# Side-chain replacements in a nanobody against very short patch repair endonuclease

This site on bacterial very short patch repair endonuclease poses a mixed chemical problem. Its strands expose hydrophobic side chains and backbone polar groups amid charged residues, so a binder must cover nonpolar surface without leaving polar groups unpaired.

Target: MRGNRSKHTKPEILLRKALWARGLRCRLHAKDLPGKPDIVFRRAWVVVFCDGDFWHGRDWEQRRAKLADGANPDYWINKIASNRERAVHQSQELEAAGWLVLRFWESELLADVEAIADGVARAVRLDRS

Starting nanobody: QVQLQESGGGLVQAGGSLRLSCAASGRTSSMNAYGWFRQAPGKEREFVATVEPLVGKIVYADFVKGRFTLSRDNAKNMVYLQMNSLKPEDTAVYYCGAKRGINVYYDFGTYAYWGQGTQVTVSS

The predicted pose of the binder on its target:
Amino acid sequence: MRGNRSKHTKPEILLRKALWARGLRCRLHAKDLPGKPDIVFRRAWVVVFCDGDFWHGRDWEQRRAKLADGANPDYWINKIASNRERAVHQSQELEAAGWLVLRFWESELLADVEAIADGVARAVRLDRS
Amino acid sequence: QVQLQESGGGLVQAGGSLRLSCAASGRTSSMNAYGWFRQAPGKEREFVATVEPLVGKIVYADFVKGRFTLSRDNAKNMVYLQMNSLKPEDTAVYYCGAKRGINVYYDFGTYAYWGQGTQVTVSS
């Protein structure tokens, strides 16, 4: 159940507020785009994903080793590997359609949302004509 | 639309040092990540280190263990890899890669532009 309600996570909210403080307007949870990006800047053609550390396997080799020793190892290893593969494929689809794709770990957002917001703001404001 | 050229490879004794350089040209302002990868004969290209200038992030593969340092010179569009305490297992062709987007997976397949590679050979 926890994965079903990843929208409006605390790290995503922090990033959204930091972007708003920088004068950036965005759309949220674009269901019409591959992967349903958490944040969308349609005029700048930028999408942002906030990837959950567990569900997308941050530090994957270490996490995979721990899962191998836990309950139902094949299920969890395959589930997270599939999530990672799907995220890469969806990013490639978005990039092929012309989107700039920016992905961050939720833990990275919690550690320093201001640095990430600065980077996103630079990307959104870059002249691409 | 970005061109990358590696240099600085060569033959070195175990324990020695080399500094690899990657010169970027073309539409470099739209590149938000640069990385070093390496490929030994018969193996897949593997991640070594990446810098994401957009967010000021540098990441190293676990096997680096402090032996390599990635740095960047914005004014010259250069990315460097200082390799110290080299081991025979570091022998490989080293490639510089670049891409527009940022992801957290550091897979070789997510980079769009590549240099031709520079050979590093570490003798025991």
């Amino acid at each position: 159940m926890r994965g079903n309600r990843s929208k409006h996570t605390k790290p995503e909210i922090l990033l959204r507020k930091a972007l708003w403080a920088r004068g950036l307007r965005c759309r949220l949870h674009a269901k019409d785009l591959p992967g349903k990006p958490d944040i969308v800047f349609r005029r700048a053609w930028v999408v942002v994903f906030c990837d959950g550390d567990f569900w997308h396997g941050r530090d994957w080799e270490q996490r995979r080793a721990k899962l191998a020793d836990g309950a139902n190892p094949d299920y969890w290893i395959n589930k997270i590997a599939s999530n990672r593969e799907r995220a890469v494929h969806q990013s490639q689809e978005l990039e092929a359609a012309g989107w700039l794709v920016l992905r961050f770990w939720e833990s990275e957002l919690l550690a320093d949302v201001e640095a990430i917001a600065d980077g996103v703001a630079r990307a959104v404001r870059l002249d691409r004509s | 639309q970005v061109q990358l050229q590696e240099s600085g490879g060569g033959l070195v004794q175990a324990g020695g040092s080399l500094r690899l350089s990657c010169a970027a040209s073309g539409r470099t302002s739209s590149m938000n990540a640069y990385g070093w990868f390496r490929q030994a004969p018969g193996k897949e290209r593997e991640f070594v280190a990446t810098v994401e200038p957009l967010v000021g992030k540098i990441v190293y593969a676990d096997f680096v263990k402090g032996r390599f340092t990635l740095s960047r010179d914005n004014a010259k569009n250069m990315v460097y890899l200082q390799m110290n305490s080299l081991k025979p297992e570091d022998t490989a062709v080293y490639y510089c890669g670049a891409k527009r987007g940022i992801n957290v997976y550091y897979d070789f397949g997510t980079y769009a532009y590549w240099g031709q590679g520079t050979q590093v050979t570490v003798s025991s």

Numbering is sequential along each chain, not by antibody convention. All structures and effects are computed, not measured, with effects drawn from comparisons of predicted interfaces. Each variant is made from, and compared with, the best design so far, called the baseline.

## S to D at position 30, Y to W at position 105

With D30 in CDR1 and W105 in CDR3, computed binding falls sharply. Binder S30 only grazes target R128, whereas Y105 hydrogen-bonds to target D51 and lies against R84, A87, V88 and W105. Tryptophan is larger and lacks the hydroxyl, a possible cause, but no reliable pose emerges.

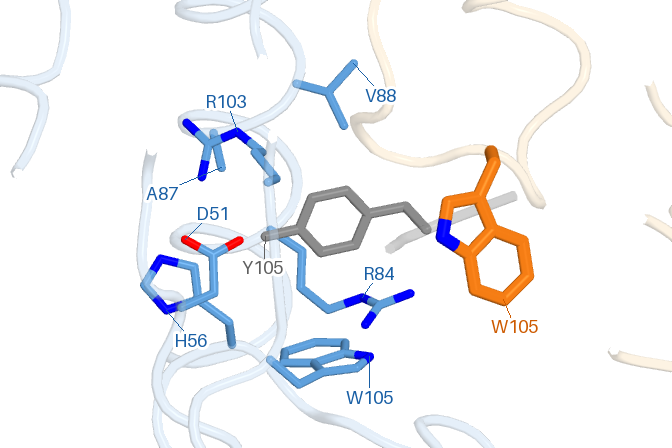
Y to W at position 105, overlaid on the baseline pose, with the old side chain gray, the new orange, and target residues including D51 and W105 blue. Each close-up shows one of several predicted models, with close polar atoms joined by dashes; the discussion ignores those that don't recur across predictions.

## R to H at position 100, G to E at position 101

H100 and E101 in CDR3 give a far poorer predicted binder, with uncertain placement. Binder R100 originally rests on target L100, and G101 skirts target E95. Histidine may lack the reach, and glutamate may add crowding and repulsion.

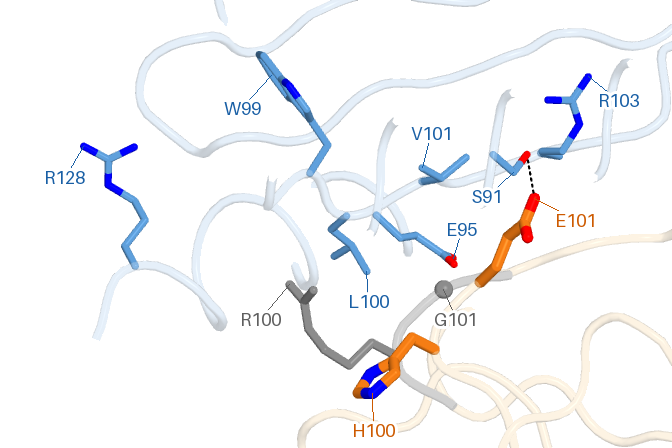
R to H at position 100 and G to E at position 101, near target E95 and L100.

## V to E at position 55, N to Y at position 103

Computed binding drops steeply with E55 in CDR2 and Y103 in CDR3. In the baseline, binder V55 covers target F104 and N103 brushes target R103. A carboxylate would suit that nonpolar ring poorly, although the variant's own contacts are unresolved.

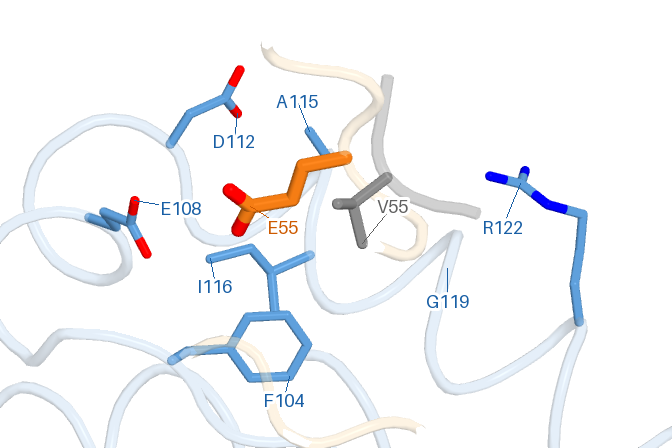
V to E at position 55, overlaid on the baseline pose near target F104 and E108.

## I to R at position 102

R102 alone makes a much poorer predicted binder. Binder I102, in CDR3, pairs its backbone with target V101 and R103 while its side chain meets L102 and F104. Arginine yields no dependable pose, probably because this hydrophobic strand surface cannot accommodate its charge.

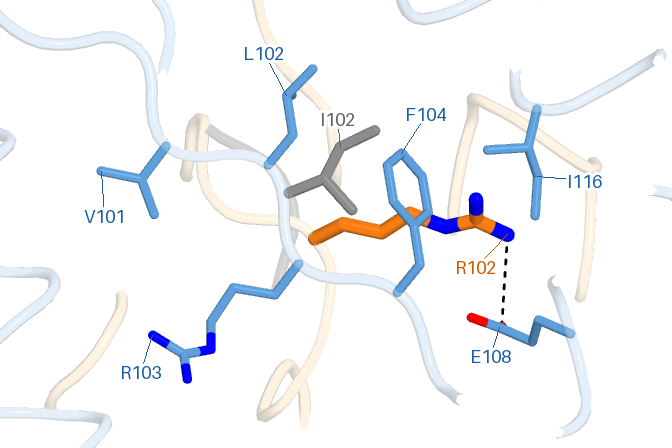
I to R at position 102, beside target L102 and F104.

## S to K at position 30, Y to K at position 105

Lysines at 30 and 105 send computed binding far down. Position 30 has little contact to lose, but a flexible cation seems a poor substitute for the tyrosine ring beside target R84 and W105. The new complex is too uncertain to confirm this.

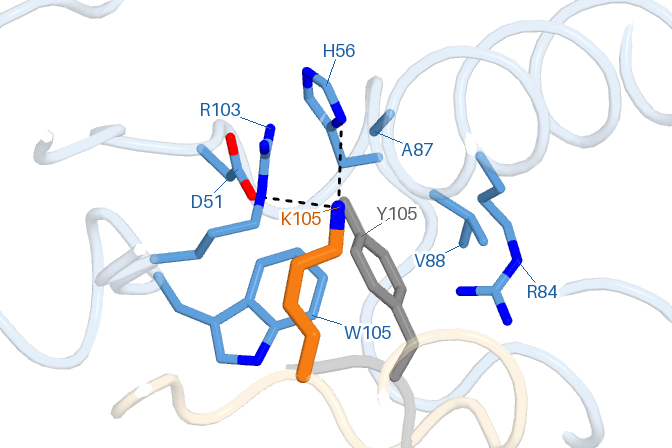
Y to K at position 105, among target D51, R84 and W105.

## E to L at position 52, T to P at position 110

L52 in CDR2 and P110 in CDR3 produce a far poorer predicted binder, with no settled pose. Binder E52 has no steady contact and T110 only brushes target V88, so contacts explain little. Either replacement might disturb loop shape.

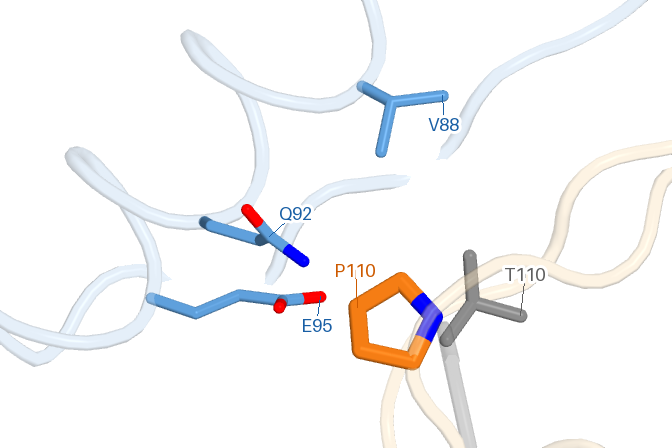
T to P at position 110, overlaid on the baseline pose near target V88 and Q92.

## S to G at position 30, R to A at position 100

Trimming to G30 and A100 lowers computed binding greatly. Alanine may be too short to cover target L100 as arginine does, and glycine may loosen CDR1. No trustworthy pose distinguishes these possibilities.

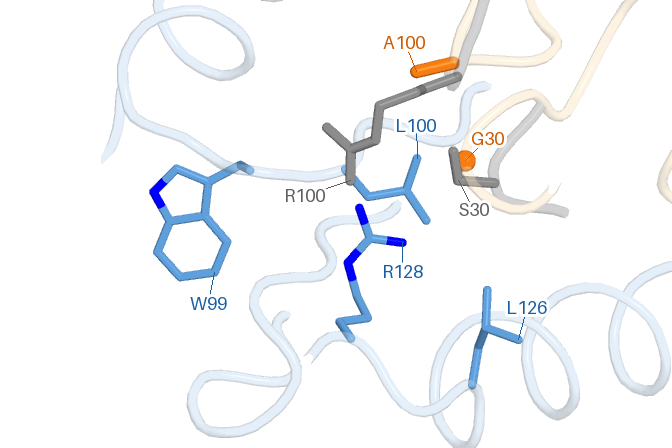
S to G at position 30 and R to A at position 100, overlaid on the baseline pose near target L100 and R128.

## D to T at position 107, Y to F at position 111

With T107 and F111 in CDR3, computed binding goes up, and both enter the baseline. Neither position steadily contacts the target before or after, so removing a charge and a ring hydroxyl may act through loop conformation. In the new baseline, binder R100, previously near the like-charged target R128, forms a salt bridge with target D127. Binder Y105 also reaches target H56 and R103.

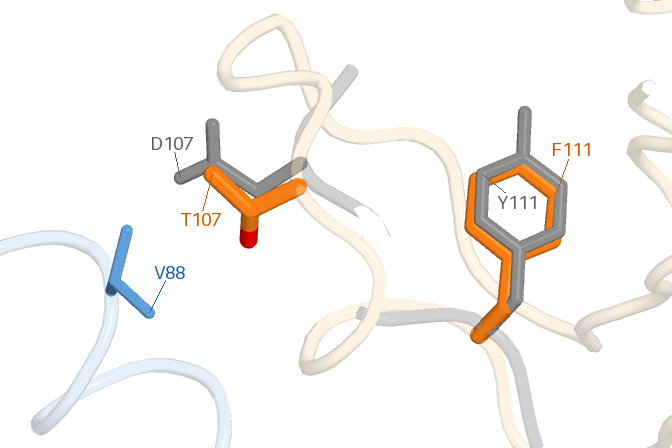
D to T at position 107 and Y to F at position 111, with target V88.

## R to L at position 100, G to E at position 101

Binder L100 and E101 make a much poorer predicted binder that cannot be placed reliably. Leucine could cover target L100 but cannot keep the salt bridge to D127. Glutamate again occupies a spot near target E95, so either replacement may be responsible.

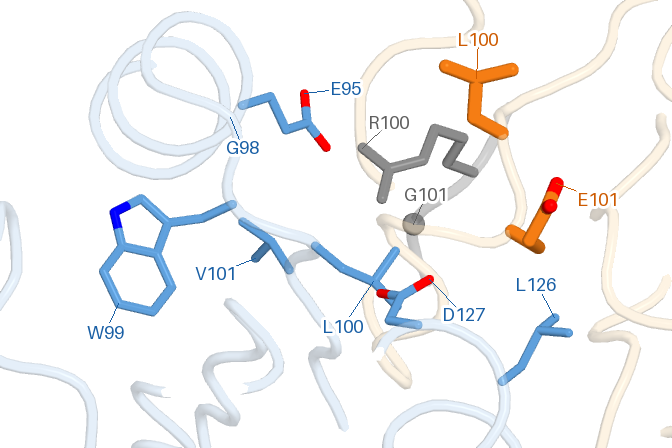
R to L at position 100 and G to E at position 101, overlaid on the baseline pose near target E95, L100 and D127.

## R to L at position 100, Y to Q at position 105

Computed binding falls heavily with binder L100 and Q105. The variant lacks both the charge that pairs with target D127 and the ring that meets target V88 and W105. Both losses plausibly matter, though its geometry remains undetermined.

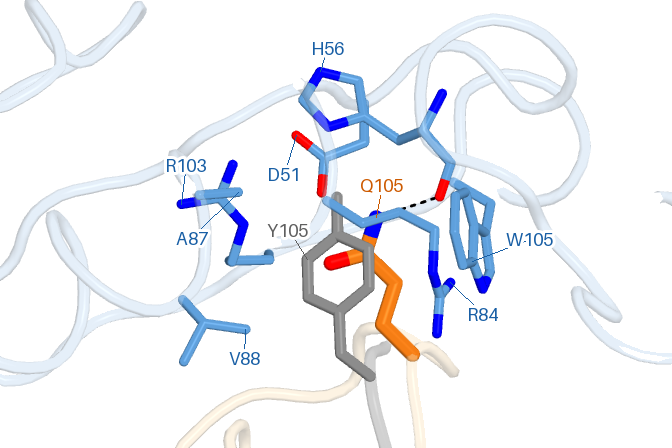
Y to Q at position 105, among target D51, V88 and W105.

## K to R at position 99, N to T at position 103

R99 and T103 in CDR3 give a better predicted binder and are carried forward. Binder K99 has no steady partner, whereas R99 forms a salt bridge with target E95, perhaps through arginine's longer reach. Position 103 grazes target R103 with either residue. The bridge is a plausible explanation, but neither replacement is tested alone.

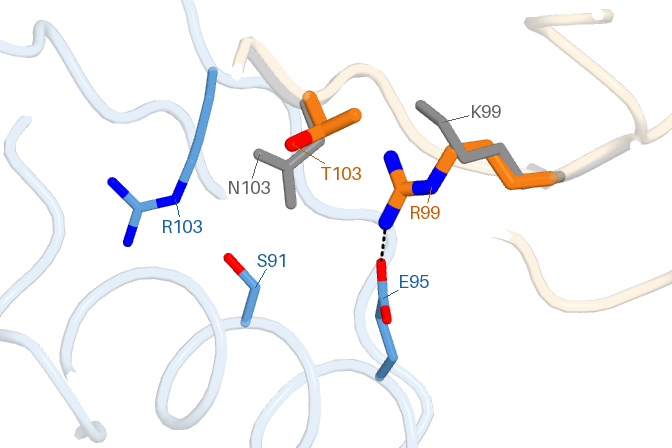
K to R at position 99 and N to T at position 103, with target S91, E95 and R103.

## N to W at position 32, V to M at position 104

W32 in CDR1 and M104 in CDR3 bring computed binding far down. Position 32 loses its faint contact with target L100. Methionine keeps valine's contacts with target R103, F104 and W105 but also presses on charged D51. Elsewhere, binder M31 gains packing, L54 and V55 lose some, and K57 approaches the like-charged target R58. The added bulk may unsettle the fit.

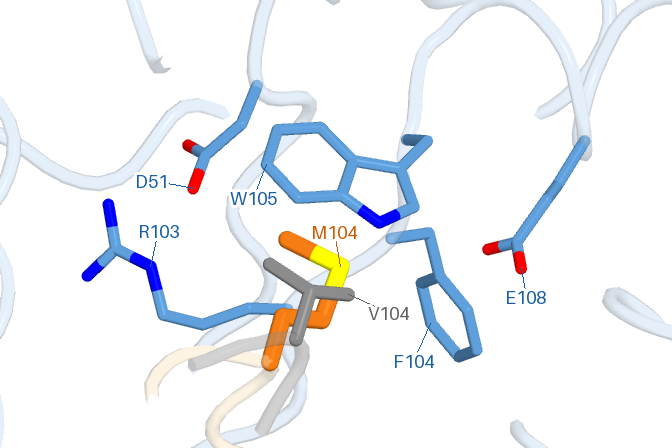
V to M at position 104, beside target D51, F104 and W105.

## F to E at position 108

Computed binding rises with binder E108, which joins the baseline. This CDR3 position has no steady target contact with either side chain, so the effect appears indirect, perhaps because glutamate suits solvent better than phenylalanine. Binder M31 now rests on target L100 and A123, while V55 leaves target F104.

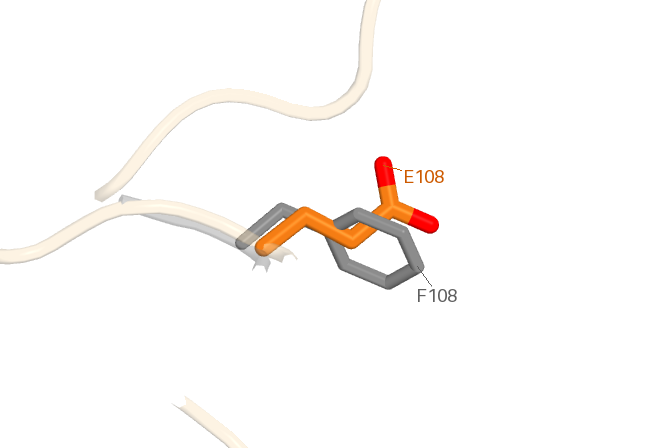
F to E at position 108, with no target residue close enough to draw.

## L to I at position 54, R to K at position 100

I54 in CDR2 and K100 yield a poorer predicted binder. Isoleucine retains leucine's contact with target G119 and backbone hydrogen bond to R122, but loses L102 and A123. Lysine loses the bridge to target D127 and scarcely reaches L100, and binder M31 loses its packing. Shape seems to matter even when chemical class is preserved.

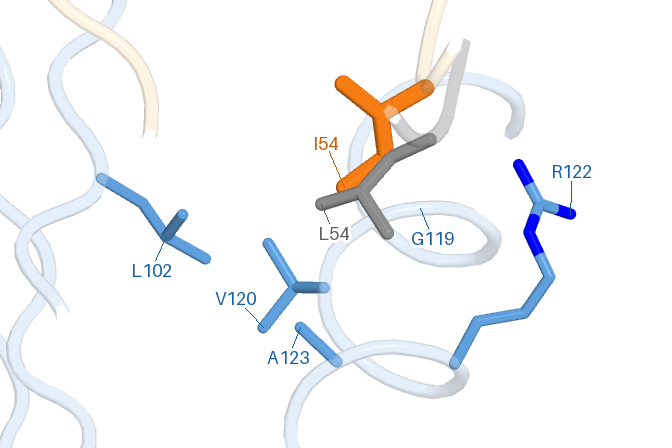
L to I at position 54, near target L102, G119 and A123.

## K to R at position 57, G to K at position 109

R57 in CDR2 and K109 in CDR3 leave computed binding essentially unchanged, and neither is kept. Arginine preserves the packing and salt bridge with target E108. Position 109 still bonds to target Q92 through its backbone, which needs no particular side chain. Binder V55 regains its packing as M31 loses its own.

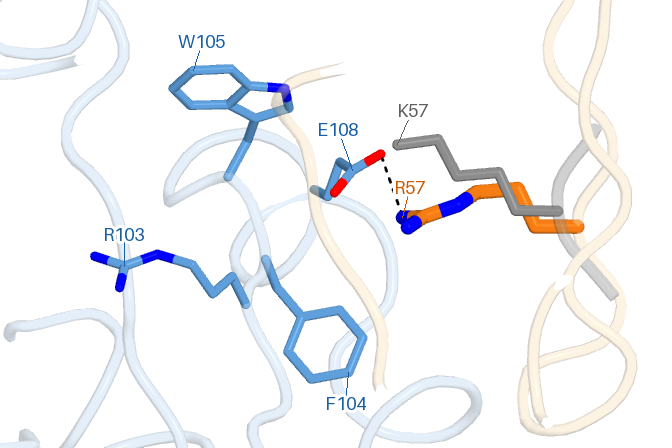
K to R at position 57, near target F104 and E108.

## V to T at position 104, Y to V at position 105

With T104 and V105, the variant is a far poorer predicted binder. Valine keeps only target W105 of tyrosine's partners. The pose shifts, and threonine trades the strand packing for hydrogen bonds with target W105 and E108, while binder K57 loses its salt bridge. The new polar contacts apparently cannot offset these losses.

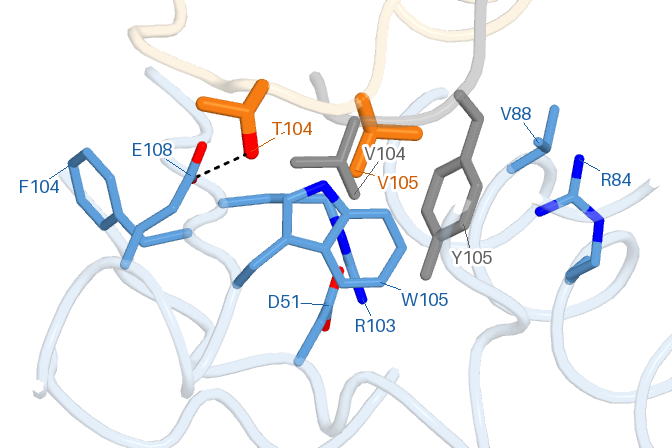
V to T at position 104 and Y to V at position 105, near target D51, W105 and E108.

## I to T at position 58, V to T at position 104

Threonines at 58 and 104 lower computed binding. Position 58, in CDR2, has no steady contact either way. Binder T104 keeps valine's packing and hydrogen-bonds to target D51, while Y105 switches its bond from target D51 to H56 and binder M31 loses its packing. The hydroxyls may compete for D51, although T58 could also contribute.

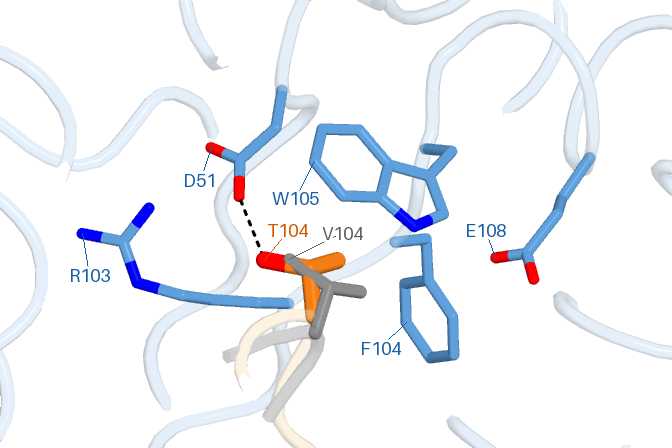
V to T at position 104, beside target D51, F104 and W105.

## The resulting design and what the target favors

The best design is a far better predicted binder than the start, with a confidently modelled interface. It carries K to R at position 99, N to T at position 103, D to T at position 107, F to E at position 108 and Y to F at position 111.

Final nanobody: QVQLQESGGGLVQAGGSLRLSCAASGRTSSMNAYGWFRQAPGKEREFVATVEPLVGKIVYADFVKGRFTLSRDNAKNMVYLQMNSLKPEDTAVYYCGARRGITVYYTEGTFAYWGQGTQVTVSS

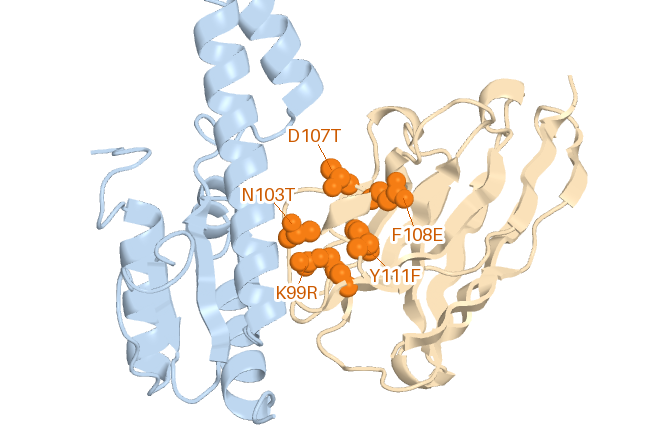
The final complex, with the target pale blue, the binder pale orange and the replaced side chains as orange spheres.

The predictions favor a CDR3 that pairs with the target strand from V101 to R103, with aliphatic side chains at binder positions 102 and 104 and a tyrosine at 105 that packs broadly and bonds to target D51. Binder M31 and L54 extend the nonpolar cover over target L100, L102 and A123. Around this core, the target's acids favor cations: arginine at 99 for E95, arginine at 100 for D127, and lysine or arginine at 57 for E108. Binder G109 and T110 meet target Q92 and V88, and neighboring positions without steady contacts can also raise computed binding.

The clearest thing to avoid is arginine at 102. Paired replacements argue, less directly, against losing binder Y105 or R100, placing glutamate at 55 or 101, changing the branching at 54, and making 104 larger or polar.